# Mutating a minibinder against the nucleoside-triphosphatase THEP1

The target is THEP1, a nucleoside-triphosphatase from Alphaproteobacteria. Its binding site is a largely helical surface, with nonpolar side chains and exposed glycines bordered by charged residues.

Target sequence: MDIRYVCSEDERRTDAVLAAVAERAAQQGIALAGTVQPVDPDVPPEKCHIVLALLPDGERRDISYPLQPGHEGCRLNPGALEEAVVVVQRRLPGAQALVVNKFGKQEAAGRGLVHAIGEACARGIPVLIGVSPALLDAFLDFADGRAERLPAEEAPIFDWLRTGCAASAA

Starting binder: QQLRERDRDRFYREFMKRFREDFDNFFFNRNGKGNKPAKHRRPRPLAFIIRRFEEYRKRQRELDYRDR

This is the structural model for those sequences.
């Protein structure tokens, strides 16, 4: 079982690194399933939008509710997330690795991508997960000490991913 | 050939339905009816999920073997 996570105090760095790893994997013909959060440096983060790019093709899904007066912070739409999860699960049998952009509140509550993570682990393919600092303790409890941390750096993450995908294919 | 693929799809969907219900009851008590097990004596959520998918894959291999 090969499960690794990335946790940076700057969550945008985690998002950017996972997206860069996924892009490089696609350029080298590695079949991924899962999610990344696209990073657009020209778009200010003034509105709360939770956009997932579904791997491998990059189809985008906005999984947030519109902001409402009086609300603070991002409001994830659980139904929209579950629609994305169905796509991830359908693509998982053909994937060489799973990327999960964020172990978030839905995953900590036993929803979202937790079953995709477990299915990928049971198949013995590499699993790469972004974890926000606020949910690190919940993630480590979920994973029961099975997950190892990687630095928030593209090169070491991609080297691990490529090596793990080659070993699983053998 | 095509019938075996439809049987596998049905088996996966039935497995996932029962598994999601069992997982939700065991860890999160979403139906409000189950007793919550003591934390340190039960598998953690990831280990529970992995075990259930290993069981699923084992059954899938057994079905493939019987079709020979």

The binder has 68 residues, so any higher residue number belongs to the target. Its first helix lies along the target's Ala109, Gly110 and His115, while its second reaches Gly118, Cys121, Ala122 and Phe142.

All structures and effects here come from computational predictions of the interface, not from measurements. Each trial mutates the best binder so far, the parent sequence, and is compared with it.

## What do Phe23Val and Ile50Tyr do?

With Phe23Val and Ile50Tyr, the binder is predicted to bind more weakly, and the parent sequence stays. Phe23 rests on the target's Gly110 and His115, and Ile50 on its Met1, Gly118, Cys121 and Ala122. The variant has no reliable placement. Valine may be too short or tyrosine too bulky, but this trial cannot separate them.

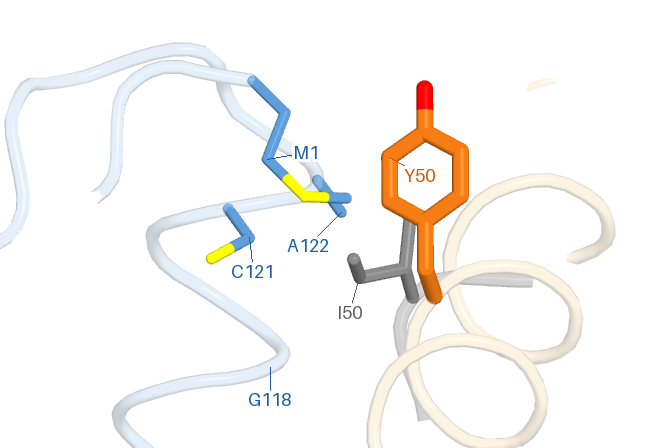
Ile50Tyr near the target's Met1, Gly118, Cys121 and Ala122, with the old side chain gray, the new one orange and target residues blue. Only one of the repeated predictions is pictured each time, with dashes for its possible hydrogen bonds; the text goes by what most predictions agree on, which may be fewer bonds.

## How do Arg30Glu, Ile49Asn and Phe53His fare?

Arg30Glu, Ile49Asn and Phe53His together give weaker predicted binding and are dropped. In the parent sequence, Arg30 hydrogen-bonds to the target's Ala109 backbone, Ile49 touches Val114, His115, Gly118 and Phe142, and Phe53 covers His115 and Glu119. The new binding geometry is uncertain. Making hydrophobic contact residues polar could plausibly outweigh any relief of repulsion between Arg30 and the target's Arg111.

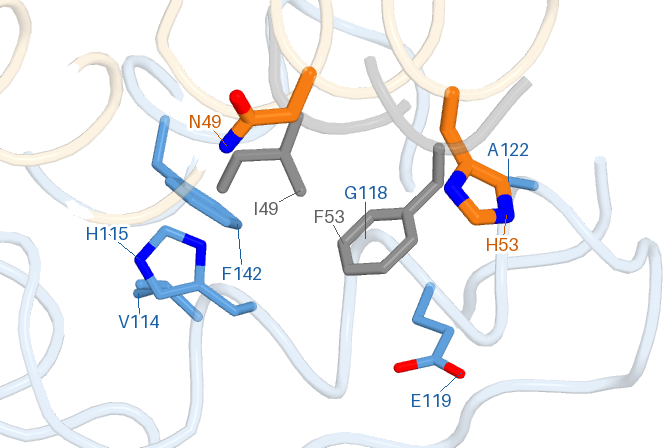
Ile49Asn and Phe53His, overlaid on the parent's pose, near the target's Val114, His115, Gly118, Glu119 and Phe142.

## What happens with Leu46Ile and Arg57Met?

The Leu46Ile and Arg57Met variant is predicted to bind more weakly, so neither is kept. Leu46 nestles against the target's Cys121, Phe142 and Ala143, with a backbone-to-backbone hydrogen bond to Phe142. Arg57 hydrogen-bonds to the Ala122 backbone. No dependable arrangement emerges, and either isoleucine's different branching or the loss of arginine's polar tip could be responsible.

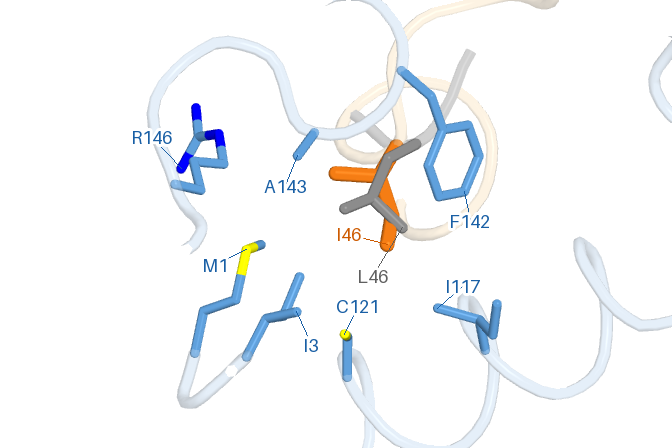
Leu46Ile beside the target's Cys121, Phe142 and Ala143.

## What is the effect of Arg44Ala?

Arg44Ala is predicted to bind more tightly and becomes the parent sequence. This binder loop residue gives up a salt bridge with the target's Asp141 but still touches Asp144. Elsewhere, the binder's Tyr12 gains packing against Glu119. The contacts do not clearly explain the gain, though an exposed salt bridge may contribute little when water competes for both charges.

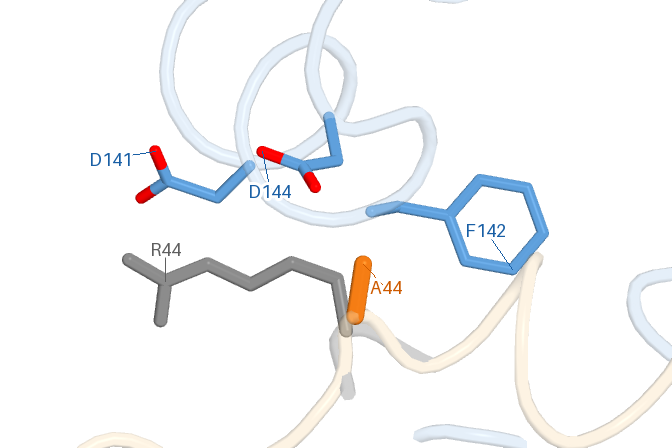
Arg44Ala near the target's Asp141, Phe142 and Asp144.

## How does Phe23Met compare?

Predicted binding weakens with Phe23Met, and phenylalanine stays. Methionine keeps the contact with the target's Gly110 but loses His115, and the binder's Tyr12 lets go of Glu119. New contacts, including a salt bridge from Arg30 to Asp141, apparently do not compensate. A broad, rigid ring probably spans this surface better than a flexible chain.

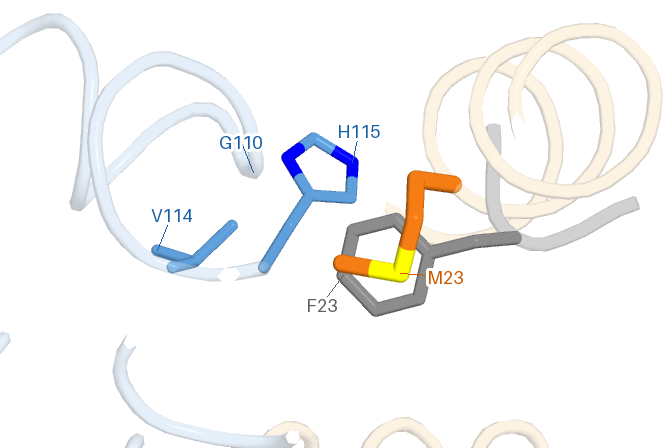
Phe23Met beside the target's Gly110, Val114 and His115.

## What does Arg20His change?

The Arg20His variant is predicted to bind much more weakly and is set aside. Arg20, on the first helix, lies against the target's His115. With histidine there, the model cannot position the binder convincingly. The shorter, mostly neutral side chain may lack arginine's reach, although that modest contact hardly explains so large a loss.

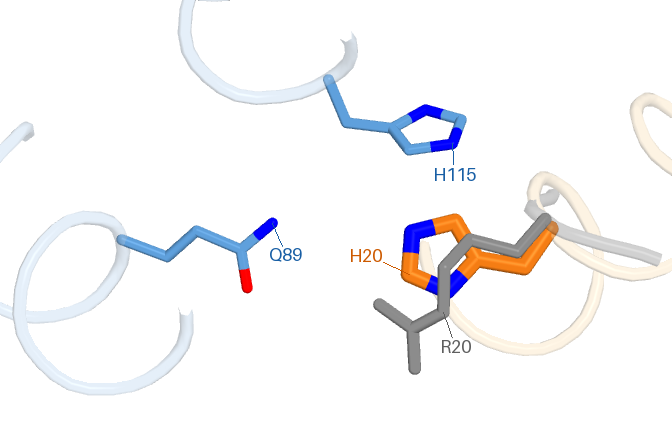
Arg20His near the target's Gln89 and His115.

## What follows from Asp24Gln and Glu54Gln?

Together, Asp24Gln and Glu54Gln are predicted to bind more tightly, and both enter the parent sequence. Asp24 only grazes the target's Gly110, whereas Gln24 hydrogen-bonds to the Ala109 backbone. On the second helix, Gln54 settles against Ala122, which Glu54 merely brushes. Glutamine can donate a hydrogen bond to a backbone carbonyl and is easier to bury than an acid. Either mutation, or both, could account for the gain.

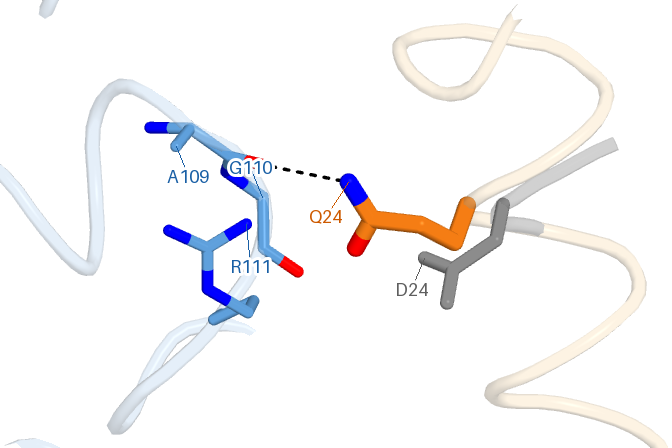
Asp24Gln beside the target's Ala109, Gly110 and Arg111.

## Where does Leu46Trp lead?

Leu46Trp leads to much weaker predicted binding and is discarded. In the current parent sequence, Leu46 fits against the target's Phe142, Ala143 and Arg146 while keeping its backbone hydrogen bond. The tryptophan variant finds no trustworthy fit, which suggests that the large double ring cannot be accommodated so close to the target's main chain.

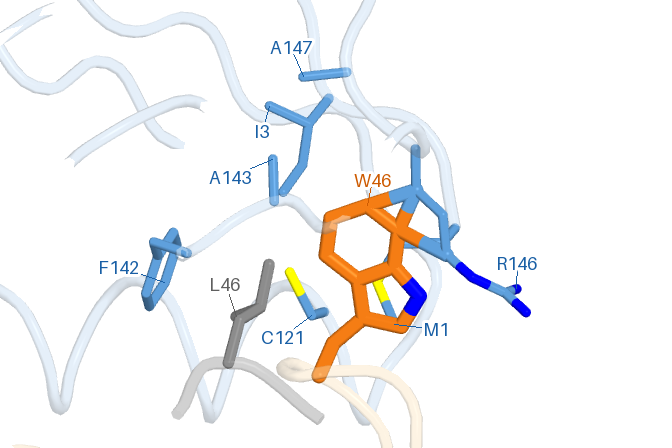
Leu46Trp among the target's Cys121, Phe142, Ala143 and Arg146.

## And what about Leu46Tyr?

With Leu46Tyr, the binder is again predicted to bind much more weakly, so leucine remains. The packing on the target's Phe142, Ala143 and Arg146 gives way to an unresolved interface. Tyrosine is smaller than tryptophan but still flat and rigid, so the site may be selecting leucine's compact shape.

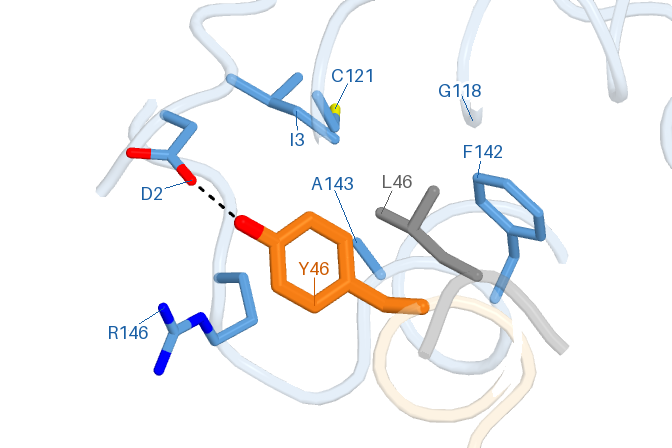
Leu46Tyr near the target's Cys121, Phe142, Ala143 and Arg146.

## How do Phe19Met, Arg20Leu and Gln24Asp play out?

Combining Phe19Met, Arg20Leu and Gln24Asp sharply weakens predicted binding, and none is retained. In the parent sequence, Phe19 and Arg20 both touch the target's His115, Arg20 now hydrogen-bonds to Gln89, and Gln24 bonds to the Ala109 backbone. The variant's placement is unclear. Leucine and aspartate lack the side-chain donors of the residues they replace, a plausible cost, but no single mutation can be blamed.

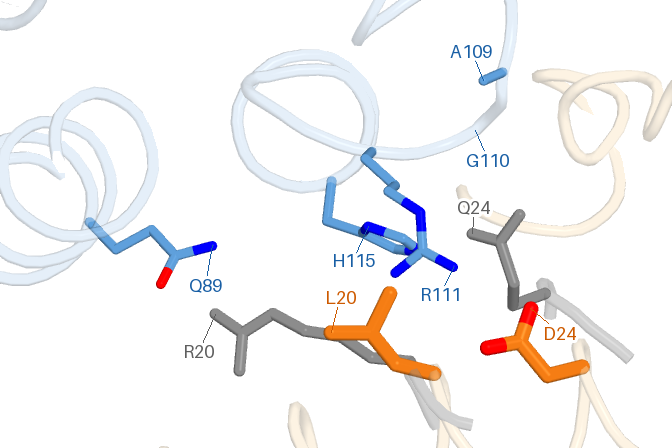
Arg20Leu and Gln24Asp near the target's Gln89, Ala109, Gly110 and His115.

## What does Phe27Leu do?

Phe27Leu is predicted to bind more tightly and is carried forward. Phe27 has no consistent target contact, and Leu27 only skims Ala109 and Gly110. The binder's Arg30 gains a salt bridge with Asp141, while Phe28 leaves Ala109 and Gly110, and Ile49 leaves His115. The smaller residue may let the first helix settle differently. The bridge is not a complete explanation, since it also appears with Phe23Met.

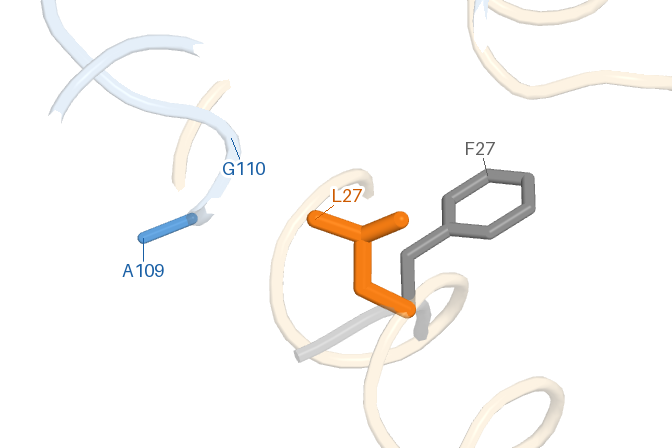
Phe27Leu beside the target's Ala109 and Gly110.

## What comes of Phe53Asp?

The Phe53Asp binder is predicted to bind more weakly, leaving the parent sequence unchanged. Phe53 covers the target's His115 and Glu119. Aspartate loses His115 and puts a negative charge next to Glu119, which also loses its hydrogen bond with the binder's Tyr12. Tyr12 turns to Gln89 and Arg20 pairs with Glu82, but repulsion and lost packing probably dominate.

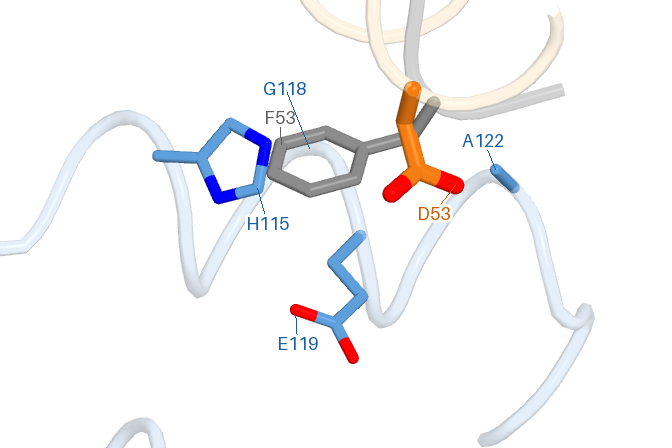
Phe53Asp near the target's His115, Gly118, Glu119 and Ala122.

## How do Met16Tyr, Leu46Glu and Gln54Val compare?

Predicted binding is far weaker with Met16Tyr, Leu46Glu and Gln54Val, and the set is dropped. The original residues contact the target at His115, around Phe142 and at Ala122, respectively. The variant yields no credible binding mode. A charge in Leu46's largely nonpolar niche is a reasonable suspect, though the other mutations may contribute.

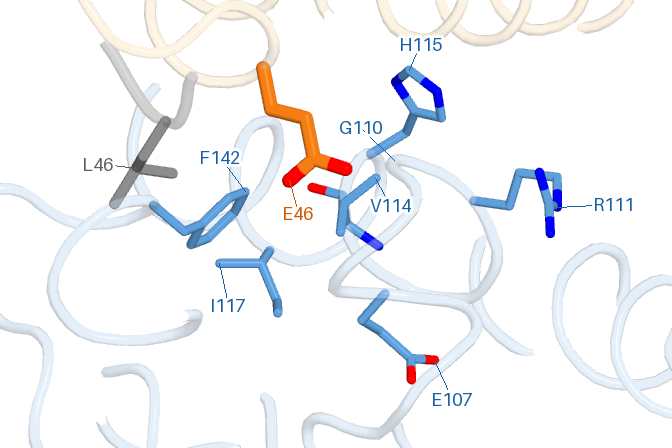
Leu46Glu, overlaid on the parent's pose, with the target's Val114, His115, Ile117 and Phe142.

## What happens with Met16Leu?

Met16Leu is predicted to bind much more weakly, so methionine stays. Met16 leans on the target's His115, whereas leucine only brushes Gln89. The binder also loses Arg20's hydrogen bond to Gln89 and Ala44's contact with Asp144. Both side chains are hydrophobic, so methionine's length and unbranched flexibility are likely what count here.

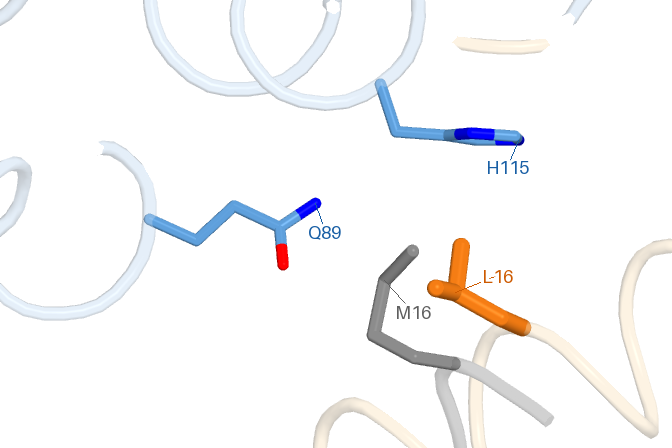
Met16Leu near the target's Gln89 and His115.

## What is the effect of Phe19Ile and Pro45Ser?

Phe19Ile with Pro45Ser gives much weaker predicted binding, and both are rejected. Ile19 still touches the target's His115, and Ser45 still touches Phe142. Elsewhere, Phe23 gains Val114 and Leu46 trades Arg146 for Cys121, while Gln54 loses Ala122. These shifts do little to explain the drop. Proline may stiffen the start of the second helix, or isoleucine may sit poorly in the first.

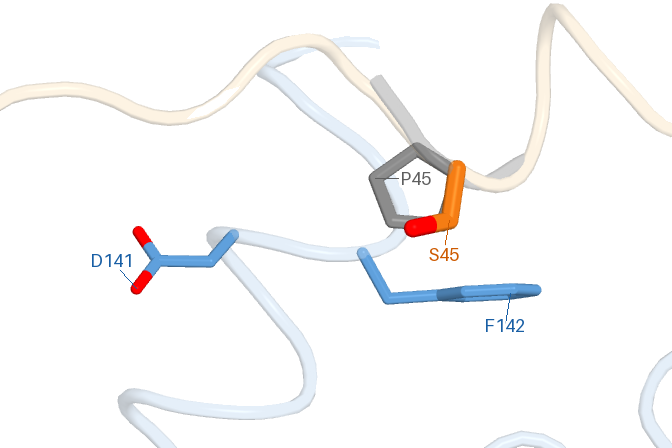
Pro45Ser beside the target's Asp141 and Phe142.

## How does Leu46Lys fare?

The Leu46Lys variant is predicted to bind much more weakly and is not kept. Leucine's contacts with the target's Phe142, Ala143 and Arg146 are replaced by no well-defined interface. Lysine would bring a positive charge into nonpolar surroundings near Arg146. Taken with the aromatic substitutions, this suggests that both shape and hydrophobicity matter.

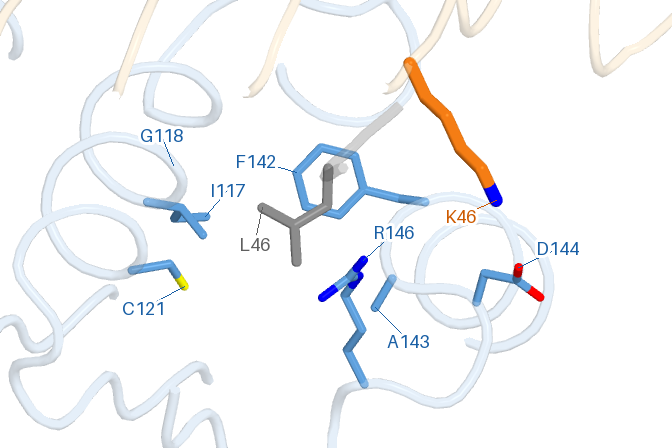
Leu46Lys, overlaid on the parent's pose, near the target's Cys121, Phe142, Ala143 and Arg146.

## What does Ala47Gly change?

With Ala47Gly, the binder is predicted to bind more weakly, and alanine remains. Either residue makes only glancing contact with the target's Arg146, but the variant loses Arg20's packing on His115 and Gln54's on Ala122. Glycine favors helices less than alanine does, so a looser second helix is a plausible cause.

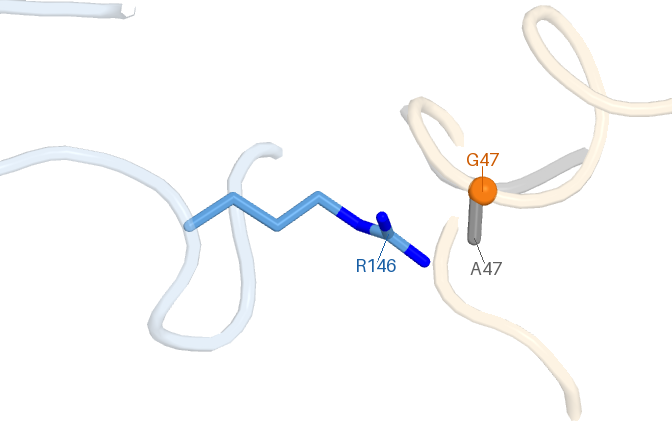
Ala47Gly beside the target's Arg146.

## What follows from Phe19Leu, Pro37Ser and Tyr56Phe?

Phe19Leu, Pro37Ser and Tyr56Phe are together predicted to bind more tightly, and all join the parent sequence. Leu19 keeps the contact with the target's His115, while positions 37 and 56 have no lasting target contact before or after. Phe23 gains Val114, Leu46 gains Cys121 and Ile49 regains His115, though Arg20 leaves it. The hydrophobic face may seat better, but the credit cannot be assigned to one mutation.

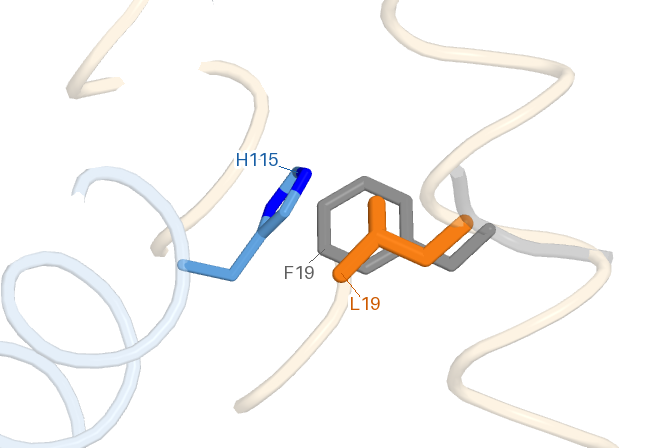
Phe19Leu against the target's His115.

## Where does Lys17Val lead?

Lys17Val leaves predicted binding essentially unchanged, so the parent sequence stands. Neither side chain at this first-helix position engages the target consistently, which probably explains why swapping a charge for a hydrophobic group matters so little.

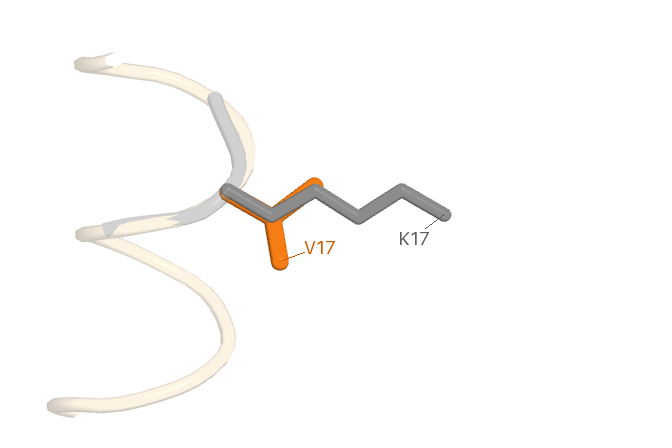
Lys17Val, with no target residue close enough to be drawn.

## The resulting design

The best design carries Phe19Leu, Asp24Gln, Phe27Leu, Pro37Ser, Arg44Ala, Glu54Gln and Tyr56Phe. It is predicted to bind much more tightly than the starting binder, with a confidently modelled interface.

Final binder: QQLRERDRDRFYREFMKRLREDFQNFLFNRNGKGNKSAKHRRPAPLAFIIRRFQEFRKRQRELDYRDR

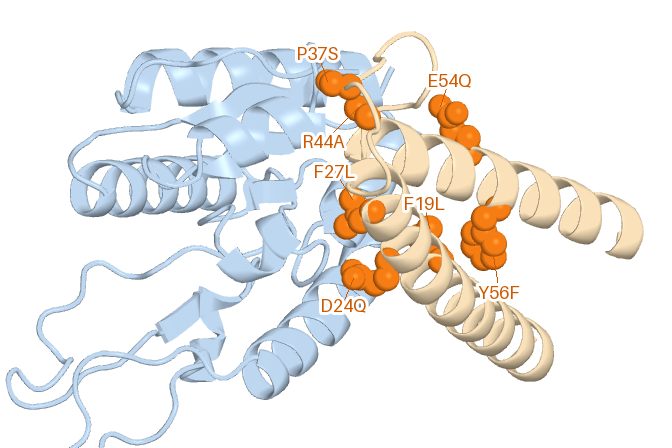
The final complex, with the target pale blue, the binder pale orange and side chains that differ from the start as orange spheres.

## What this target wants from a binder

The predictions favor a hydrophobic face around the target's His115, built from the binder's Met16, Leu19, Phe23, Ile49 and Phe53. Single mutations support long, flexible methionine at 16, an aromatic ring at 23, and phenylalanine over an acid at 53, next to Glu119.

On the second helix, they strongly favor leucine at 46, against the target's Cys121, Phe142, Ala143 and Arg146. Pro45 and Ile50 extend this nonpolar surface, though both are changed only alongside other mutations.

Around the rim, the favored design has Tyr12 hydrogen-bonding to Glu119, Gln24 bonding to the Ala109 and Gly110 backbone, Arg30 pairing with Asp141, and Gln54 resting on Ala122. The predictions prefer alanine to arginine at 44 and leucine to phenylalanine at 27. They argue against large rings or charge at 46, histidine in place of Arg20, and glycine at helical position 47.